The target is an antibiotic biosynthesis monooxygenase from a Geodermatophilaceae bacterium.

Target sequence: MIVVTAFAQVRPDSVDAARAALQRAQEATVTEDGCEAYRFYAAIDDPSAIVAVENWRDLPALQAHLQTPHVADLIGALQDLVVSPIDIQAYDATRVQLG

Starting minibinder: SKKLKEKEALEKLEKIFEETGSNQWYFLPVVLAKDPGFTFEDFESGSDEGTRRFIEIVLKDKFADEKLRKELEKLLKEVQ

Structure prediction before any mutation:
Amino acid sequence: MIVVTAFAQVRPDSVDAARAALQRAQEATVTEDGCEAYRFYAAIDDPSAIVAVENWRDLPALQAHLQTPHVADLIGALQDLVVSPIDIQAYDATRVQLG
Amino acid sequence: SKKLKEKEALEKLEKIFEETGSNQWYFLPVVLAKDPGFTFEDFESGSDEGTRRFIEIVLKDKFADEKLRKELEKLLKEVQ
């Protein structure tokens, strides 16, 4: 399972535009083969600090996702709305069981 | 061997990002979005052509700072 976190710091005047773009991407992404979880969250104390938390079945599923038209649309919409490069981290992970 | 030589450009690119503190995971989706037909295979092959195509788009991105640009321009000369 691939776990991805993507952190975006959005310009304060662009939060509504960013959220609209993120909503379109979420709606398209959740139907993708191998998408196991995909959701955006805002920091409790800063609505412009947004993180995606994503689970992908495998690396090929994530790679296919990154090459879709709706990801290209998201990149195009966000590039002028963020104050810094989006901080993307990807991990090959296994669920830890207790007991 | 030829495998190590063919991967040299990619290894240098990865080292540049590490040393400059720039996040290549930001730039890779940008390149995929902006270069029609560029794929993960083109990037992961470590070929001079794939590395050149990646660098050329990164150099146009507003988040490519001067430290990163300087090192990428040096590598670009090696992969042309």

Every structure and outcome here is a computed prediction, with no assay behind it.

## Variant 1: A33E and F63L

If A33E and F63L are applied to the starting binder, our first template, predicted binding drops steeply. The binder's Ala33, in helix 2, sits against target Ala72 and Ile75, while its loop residue Phe63 covers the target loop from Val82 to Pro85. The variant cannot be placed reliably. A charge against nonpolar side chains could be responsible, as could the missing ring.

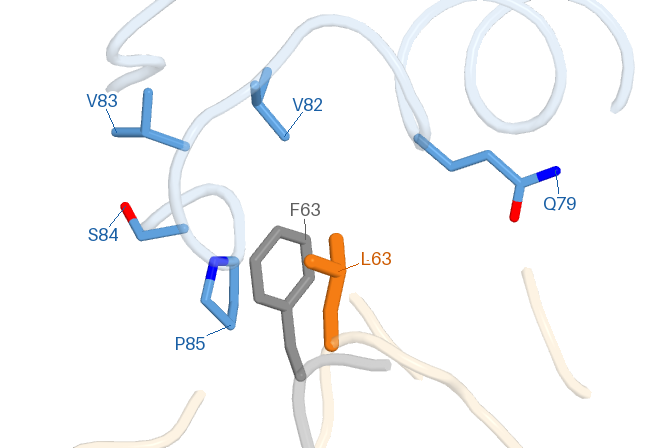
F63L, with the old side chain in gray, the new one in orange, and target Gln79 and Val82 to Pro85 in blue. Here and below, any dashes link polar atoms that lie close in one sampled model; the description keeps to bonds found in a majority of the models.

## Variant 2: A64V

For the A64V variant, the computed affinity holds steady. This binder loop position is next to Phe63, but neither alanine nor valine keeps a contact with the target, so the extra methyl groups presumably have nothing to grip. The template is unchanged.

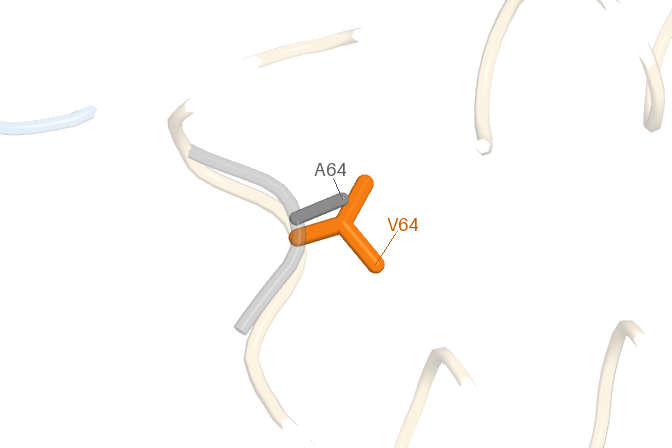
A64V, with no target residue near enough to draw.

## Variant 3: K67E

My read on K67E, from the prediction, is probably no real difference. Position 67 in binder helix 5 makes no lasting target contact with either side chain, which may be why even a charge reversal passes unnoticed. The lysine stays.

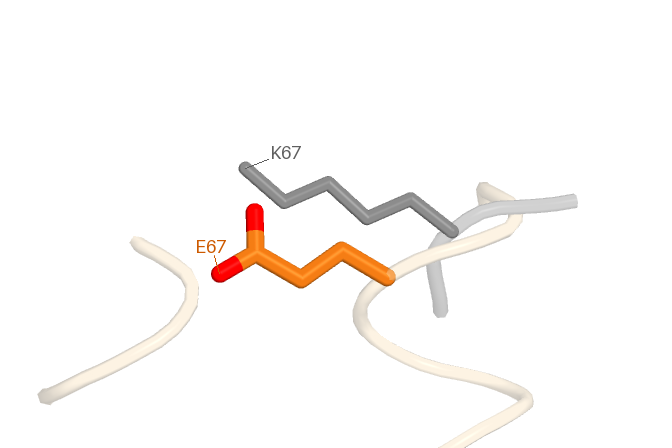
K67E, with no target residue in drawing range.

## Variant 4: A33K and E44K

When A33K and E44K are introduced, the modelled complex is weaker. Binder Lys33 still meets target Ala72 but trades Ile75 for Gly76. In helix 3, binder Glu44 hydrogen-bonds to target Gln63, which Lys44 only grazes. A hydrogen bond appears between binder Tyr26 and target Gln79, evidently without compensating. I suspect the lost nonpolar packing at position 33, though the edits cannot be separated.

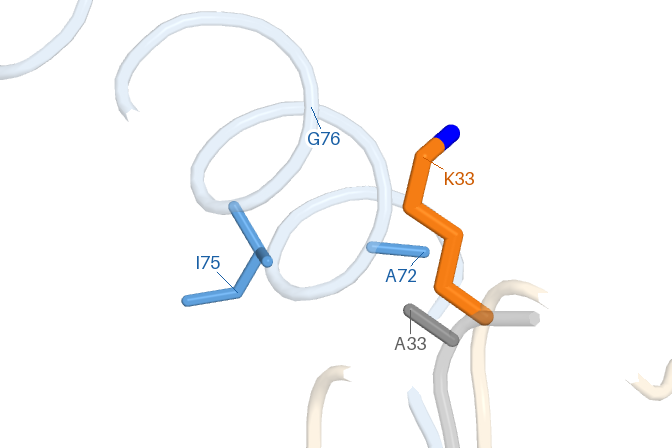
A33K beside target Ala72, Ile75 and Gly76.

## Variant 5: V30W and K34L

If V30W and K34L go into binder helix 2, binding is expected to go down. Trp30 lies against target Ile75 and Gln79, where valine only brushes Ile75. But Leu34 cannot make the lysine's hydrogen bond to target Gln79, and binder Ala33 loses its hold on Ile75. The bulky indole may gain its contacts at a neighbour's expense, or the lost bond may matter more.

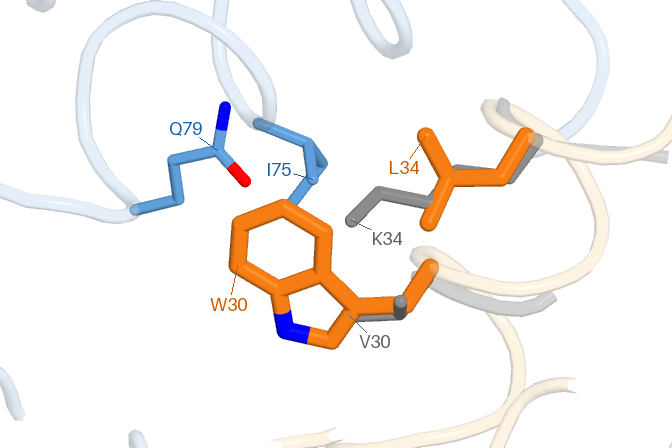
V30W and K34L with target Ile75 and Gln79.

## Variant 6: G50N and F63K

For the variant with G50N and F63K, predicted affinity declines sharply, and no dependable binding mode emerges. Binder Gly50, in helix 4, has no stable target contact to lose. That makes me suspect position 63, where a flexible, charged lysine is a poor substitute for a ring lying on target valines and a proline.

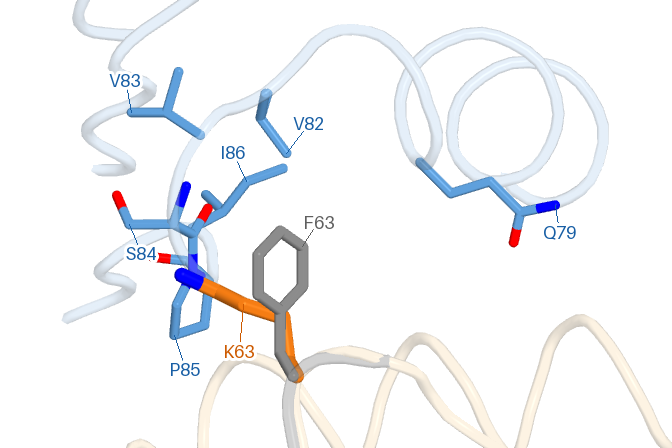
F63K, laid onto the template's pose, near target Gln79 and Val82 to Ile86.

## Variant 7: T39L and F63V

My read on T39L with F63V is a large predicted loss in affinity. Binder Thr39, in a loop, only skims target Gln67, whereas Phe63 spans target Val82 to Pro85. Valine is probably too short to cover that stretch, but with two edits and no trustworthy pose, this remains an inference.

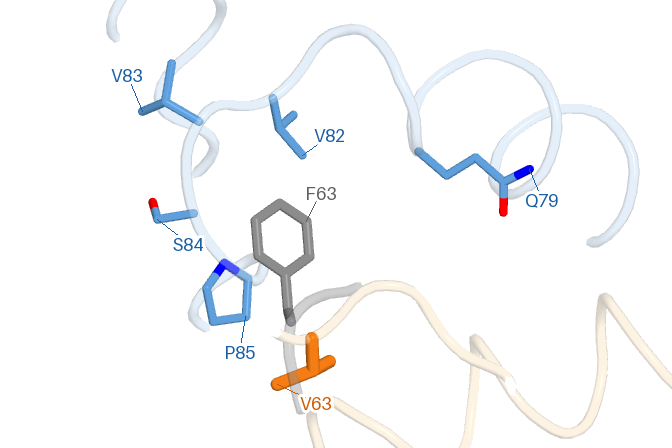
F63V, superposed on the template's pose, with target Gln79 and Val82 to Pro85.

## Variant 8: F38H and E44H

When F38H and E44H are introduced, the complex is predicted to be weaker. Binder loop position 38 loses its faint contact with target Gln67, and His44 merely brushes target Gln63 where glutamate makes a hydrogen bond. These small shifts do not settle the cause; a more polar ring at 38 might also disturb the binder's own packing.

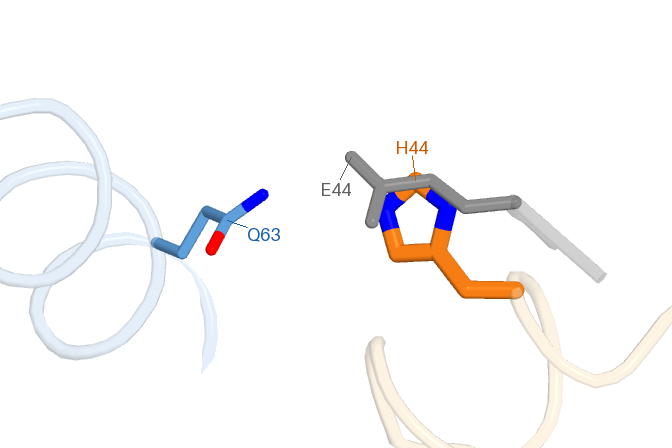
E44H next to target Gln63.

## Variant 9: F63I

If F63I is applied alone, computed binding falls a long way. The ring's packing on target Val82 to Pro85 gives way to a complex with no reliable arrangement, and here no second edit shares the blame. Isoleucine is thoroughly hydrophobic, so this loop seems to need the breadth and flatness of phenylalanine. That also fits the leucine, lysine and valine variants.

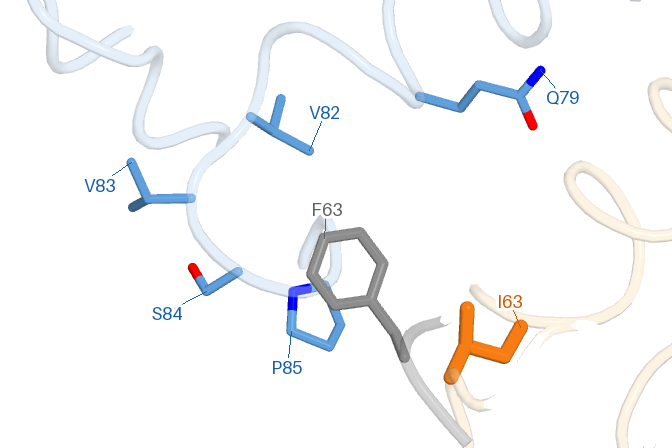
F63I with target Gln79 and the Val82 to Pro85 loop.

## Variant 10: L32N and T39H

For the L32N and T39H variant, modelled affinity declines. Binder Leu32, in helix 2, rests on target Leu66 and Gln67, but Asn32 keeps only Gln67. Position 39 stays marginal. Binder Trp25 picks up target Leu66 and binder Tyr26 bonds to target Gln79, apparently too little to offset the likeliest cost, the lost packing between leucines.

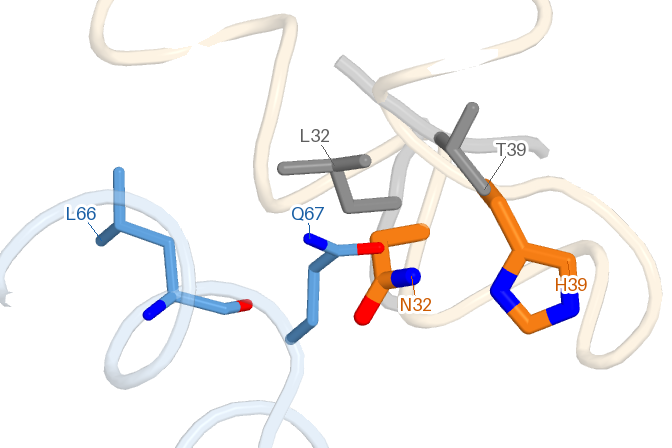
L32N and T39H beside target Leu66 and Gln67.

## Variant 11: Y26M and F63A

Here's my read on Y26M with F63A: a severe loss in predicted affinity. Binder Tyr26, in helix 2, lies on target Pro85 and Ile86, adjoining the patch under binder Phe63. With both rings gone, the binder finds no convincing position. Losing Phe63 could account for that alone, so we learn little about methionine at 26.

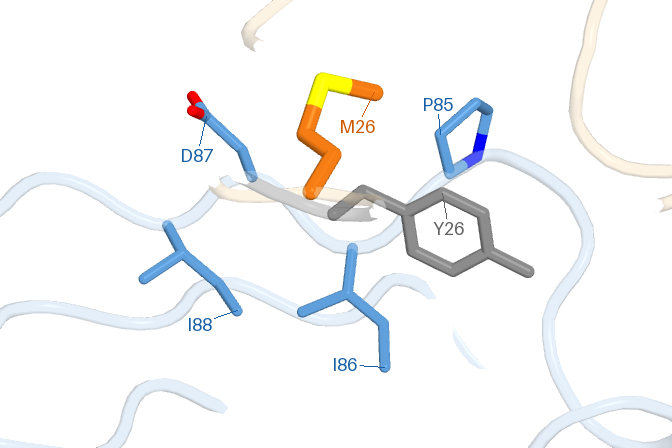
Y26M alongside target Pro85 to Ile88.

## Variant 12: F38M

When F38M is introduced, the predicted complex is essentially no different in strength. Methionine, like phenylalanine, just reaches target Gln67. This peripheral binder position seems to accept another hydrophobic side chain without profiting from it, and the starting design remains the template.

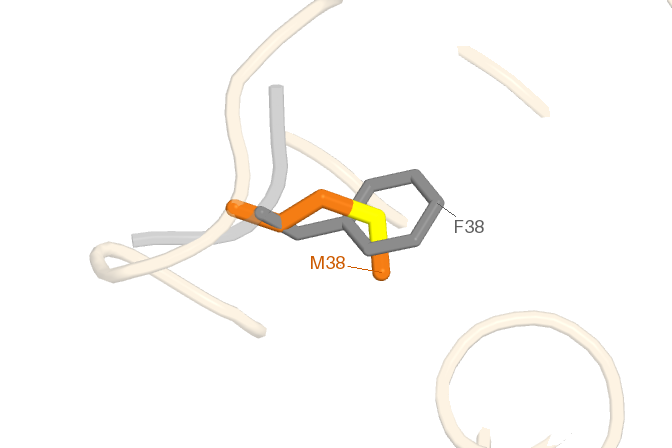
F38M, with no target residue close enough to show.

## Variant 13: E44L and G50A

If E44L and G50A are applied, predicted binding goes up. The contacts do not explain it: binder Leu44 gives up the hydrogen bond to target Gln63, and Ala50 makes no steady contact. Both replacements favor helices, so the binder may hold its shape better, though neither can be credited alone. The bond looks dispensable, which argues against blaming its loss in variants 4 and 8. Both edits enter the template.

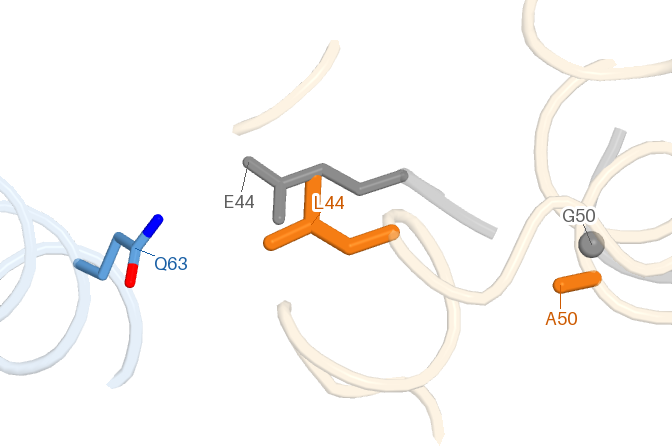
E44L and G50A, shown with target Gln63.

## Variant 14: Q24L

For the Q24L variant, computed affinity improves over the new template. Neither side chain at this position in binder helix 2 holds a target contact, so any effect is presumably indirect. Leucine might steady the helix that presents Trp25 and Tyr26. The edit is carried forward.

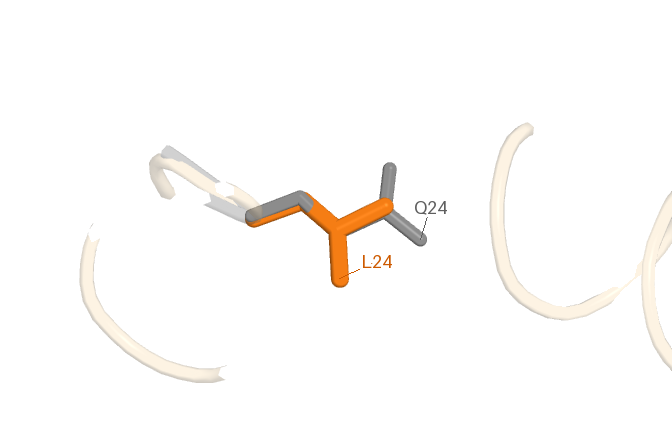
Q24L, with no target residue near enough to appear.

## Variant 15: W25Y and D61Q

I read W25Y with D61Q as a large loss in expected affinity. In the template, binder Trp25 nestles against target Leu62, Ile88 and Ala90, bridging a helix and a strand, while binder loop residue Asp61 hardly reaches target Gln79. The variant has no credible pose. Tyrosine, being smaller, may fill that hydrophobic patch poorly, although D61Q could contribute.

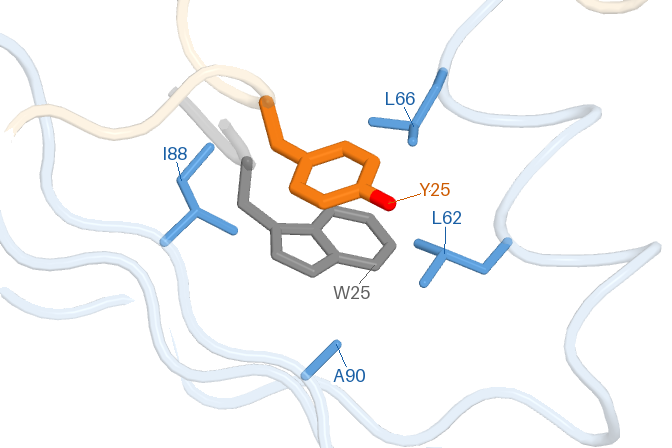
W25Y among target Leu62, Leu66, Ile88 and Ala90.

## Variant 16: P29A

When P29A is introduced, the modelled complex is tighter. Binder Pro29 grazes target Leu66 and Ile75, and alanine grazes only Ile75. The gains come elsewhere: binder Asn23 hydrogen-bonds to target Asp87 and leans on Ile88, and binder Trp25 adds target Leu66. Replacing proline restores a backbone NH within helix 2, plausibly letting its first turns seat better. The edit joins the template.

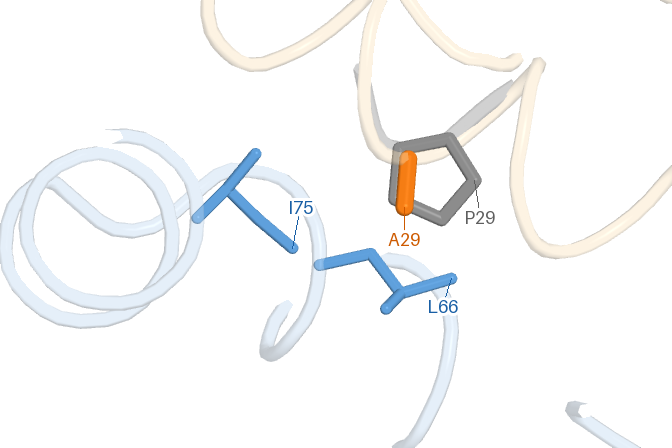
P29A near target Leu66 and Ile75.

## Variant 17: F40Y

If F40Y is applied, binding is predicted to stay flat. In binder helix 3, either ring lies against target Gln63 and Leu66, and the backbone hydrogen bond to target Gln67 persists. The added hydroxyl finds no evident partner, and the template keeps phenylalanine.

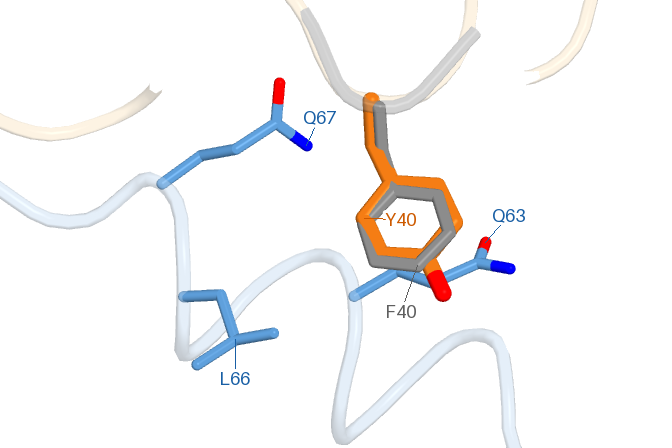
F40Y with target Gln63, Leu66 and Gln67.

## Variant 18: F40N

For the F40N variant, predicted affinity holds steady. Binder Asn40 loses target Leu66 but sits against target Gln63 and Gln67 and retains the backbone bond. It also adds hydrogen bonds to Gln67 and to the backbone of Gln63. Polar contacts seem to repay the lost hydrophobic packing, and the template is unchanged.

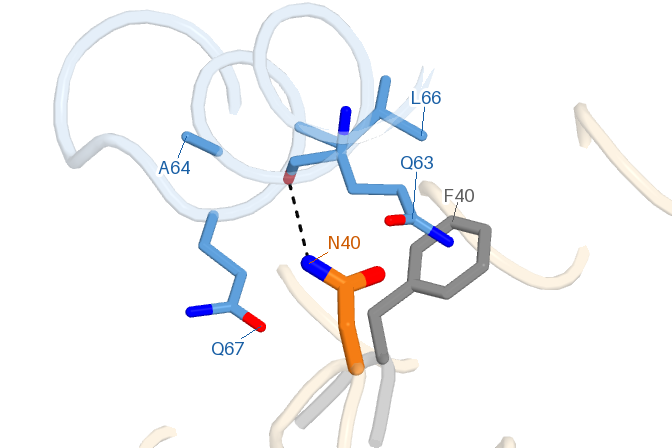
F40N with target Gln63, Ala64, Leu66 and Gln67.

## The resulting design

The best design carries Q24L, P29A, E44L and G50A. It is predicted to bind far better than the start, with a confidently modelled interface.

Final sequence: SKKLKEKEALEKLEKIFEETGSNLWYFLAVVLAKDPGFTFEDFLSGSDEATRRFIEIVLKDKFADEKLRKELEKLLKEVQ

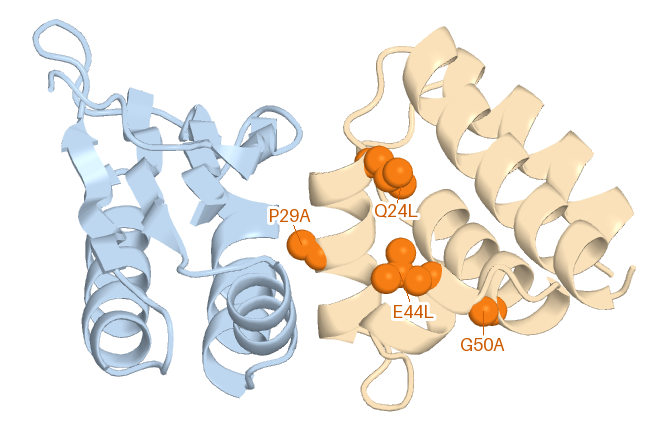
The whole final complex, with the target in pale blue, the binder in pale orange and the side chains that differ from the start as orange spheres.

## What this target wants

The predictions favor large aromatic anchors. The clearest is binder Phe63 on the target's Val82 to Pro85 loop. The other, supported by a paired edit only, is binder Trp25 on target Leu62, Leu66, Ile88 and Ala90. Around them, the best design keeps Tyr26 on target Pro85 and Ile86, a hydrophobic Leu32 on target Leu66, and a small Ala33 against target Ala72 and Ile75.

Polar contacts complete the modelled site, though none of these is tested alone. Target Gln79 hydrogen-bonds with binder Tyr26, Lys34 and Asp61, and through its backbone with binder Lys62, which also forms a salt bridge to target Asp80. Binder Asn23 engages the target strand at Asp87 and Ile88. Binder position 40 is more permissive, accepting an aromatic ring or a hydrogen-bonding asparagine.

The predicted gains come from leucine and alanine in the binder's helices, at positions with little or no target contact, perhaps by supporting the existing interface. The predictions argue most firmly against replacing Phe63, even with an aliphatic side chain. More tentatively, they disfavor shrinking Trp25, charging position 33, making position 32 polar, or combining bulk at 30 with the loss of Lys34.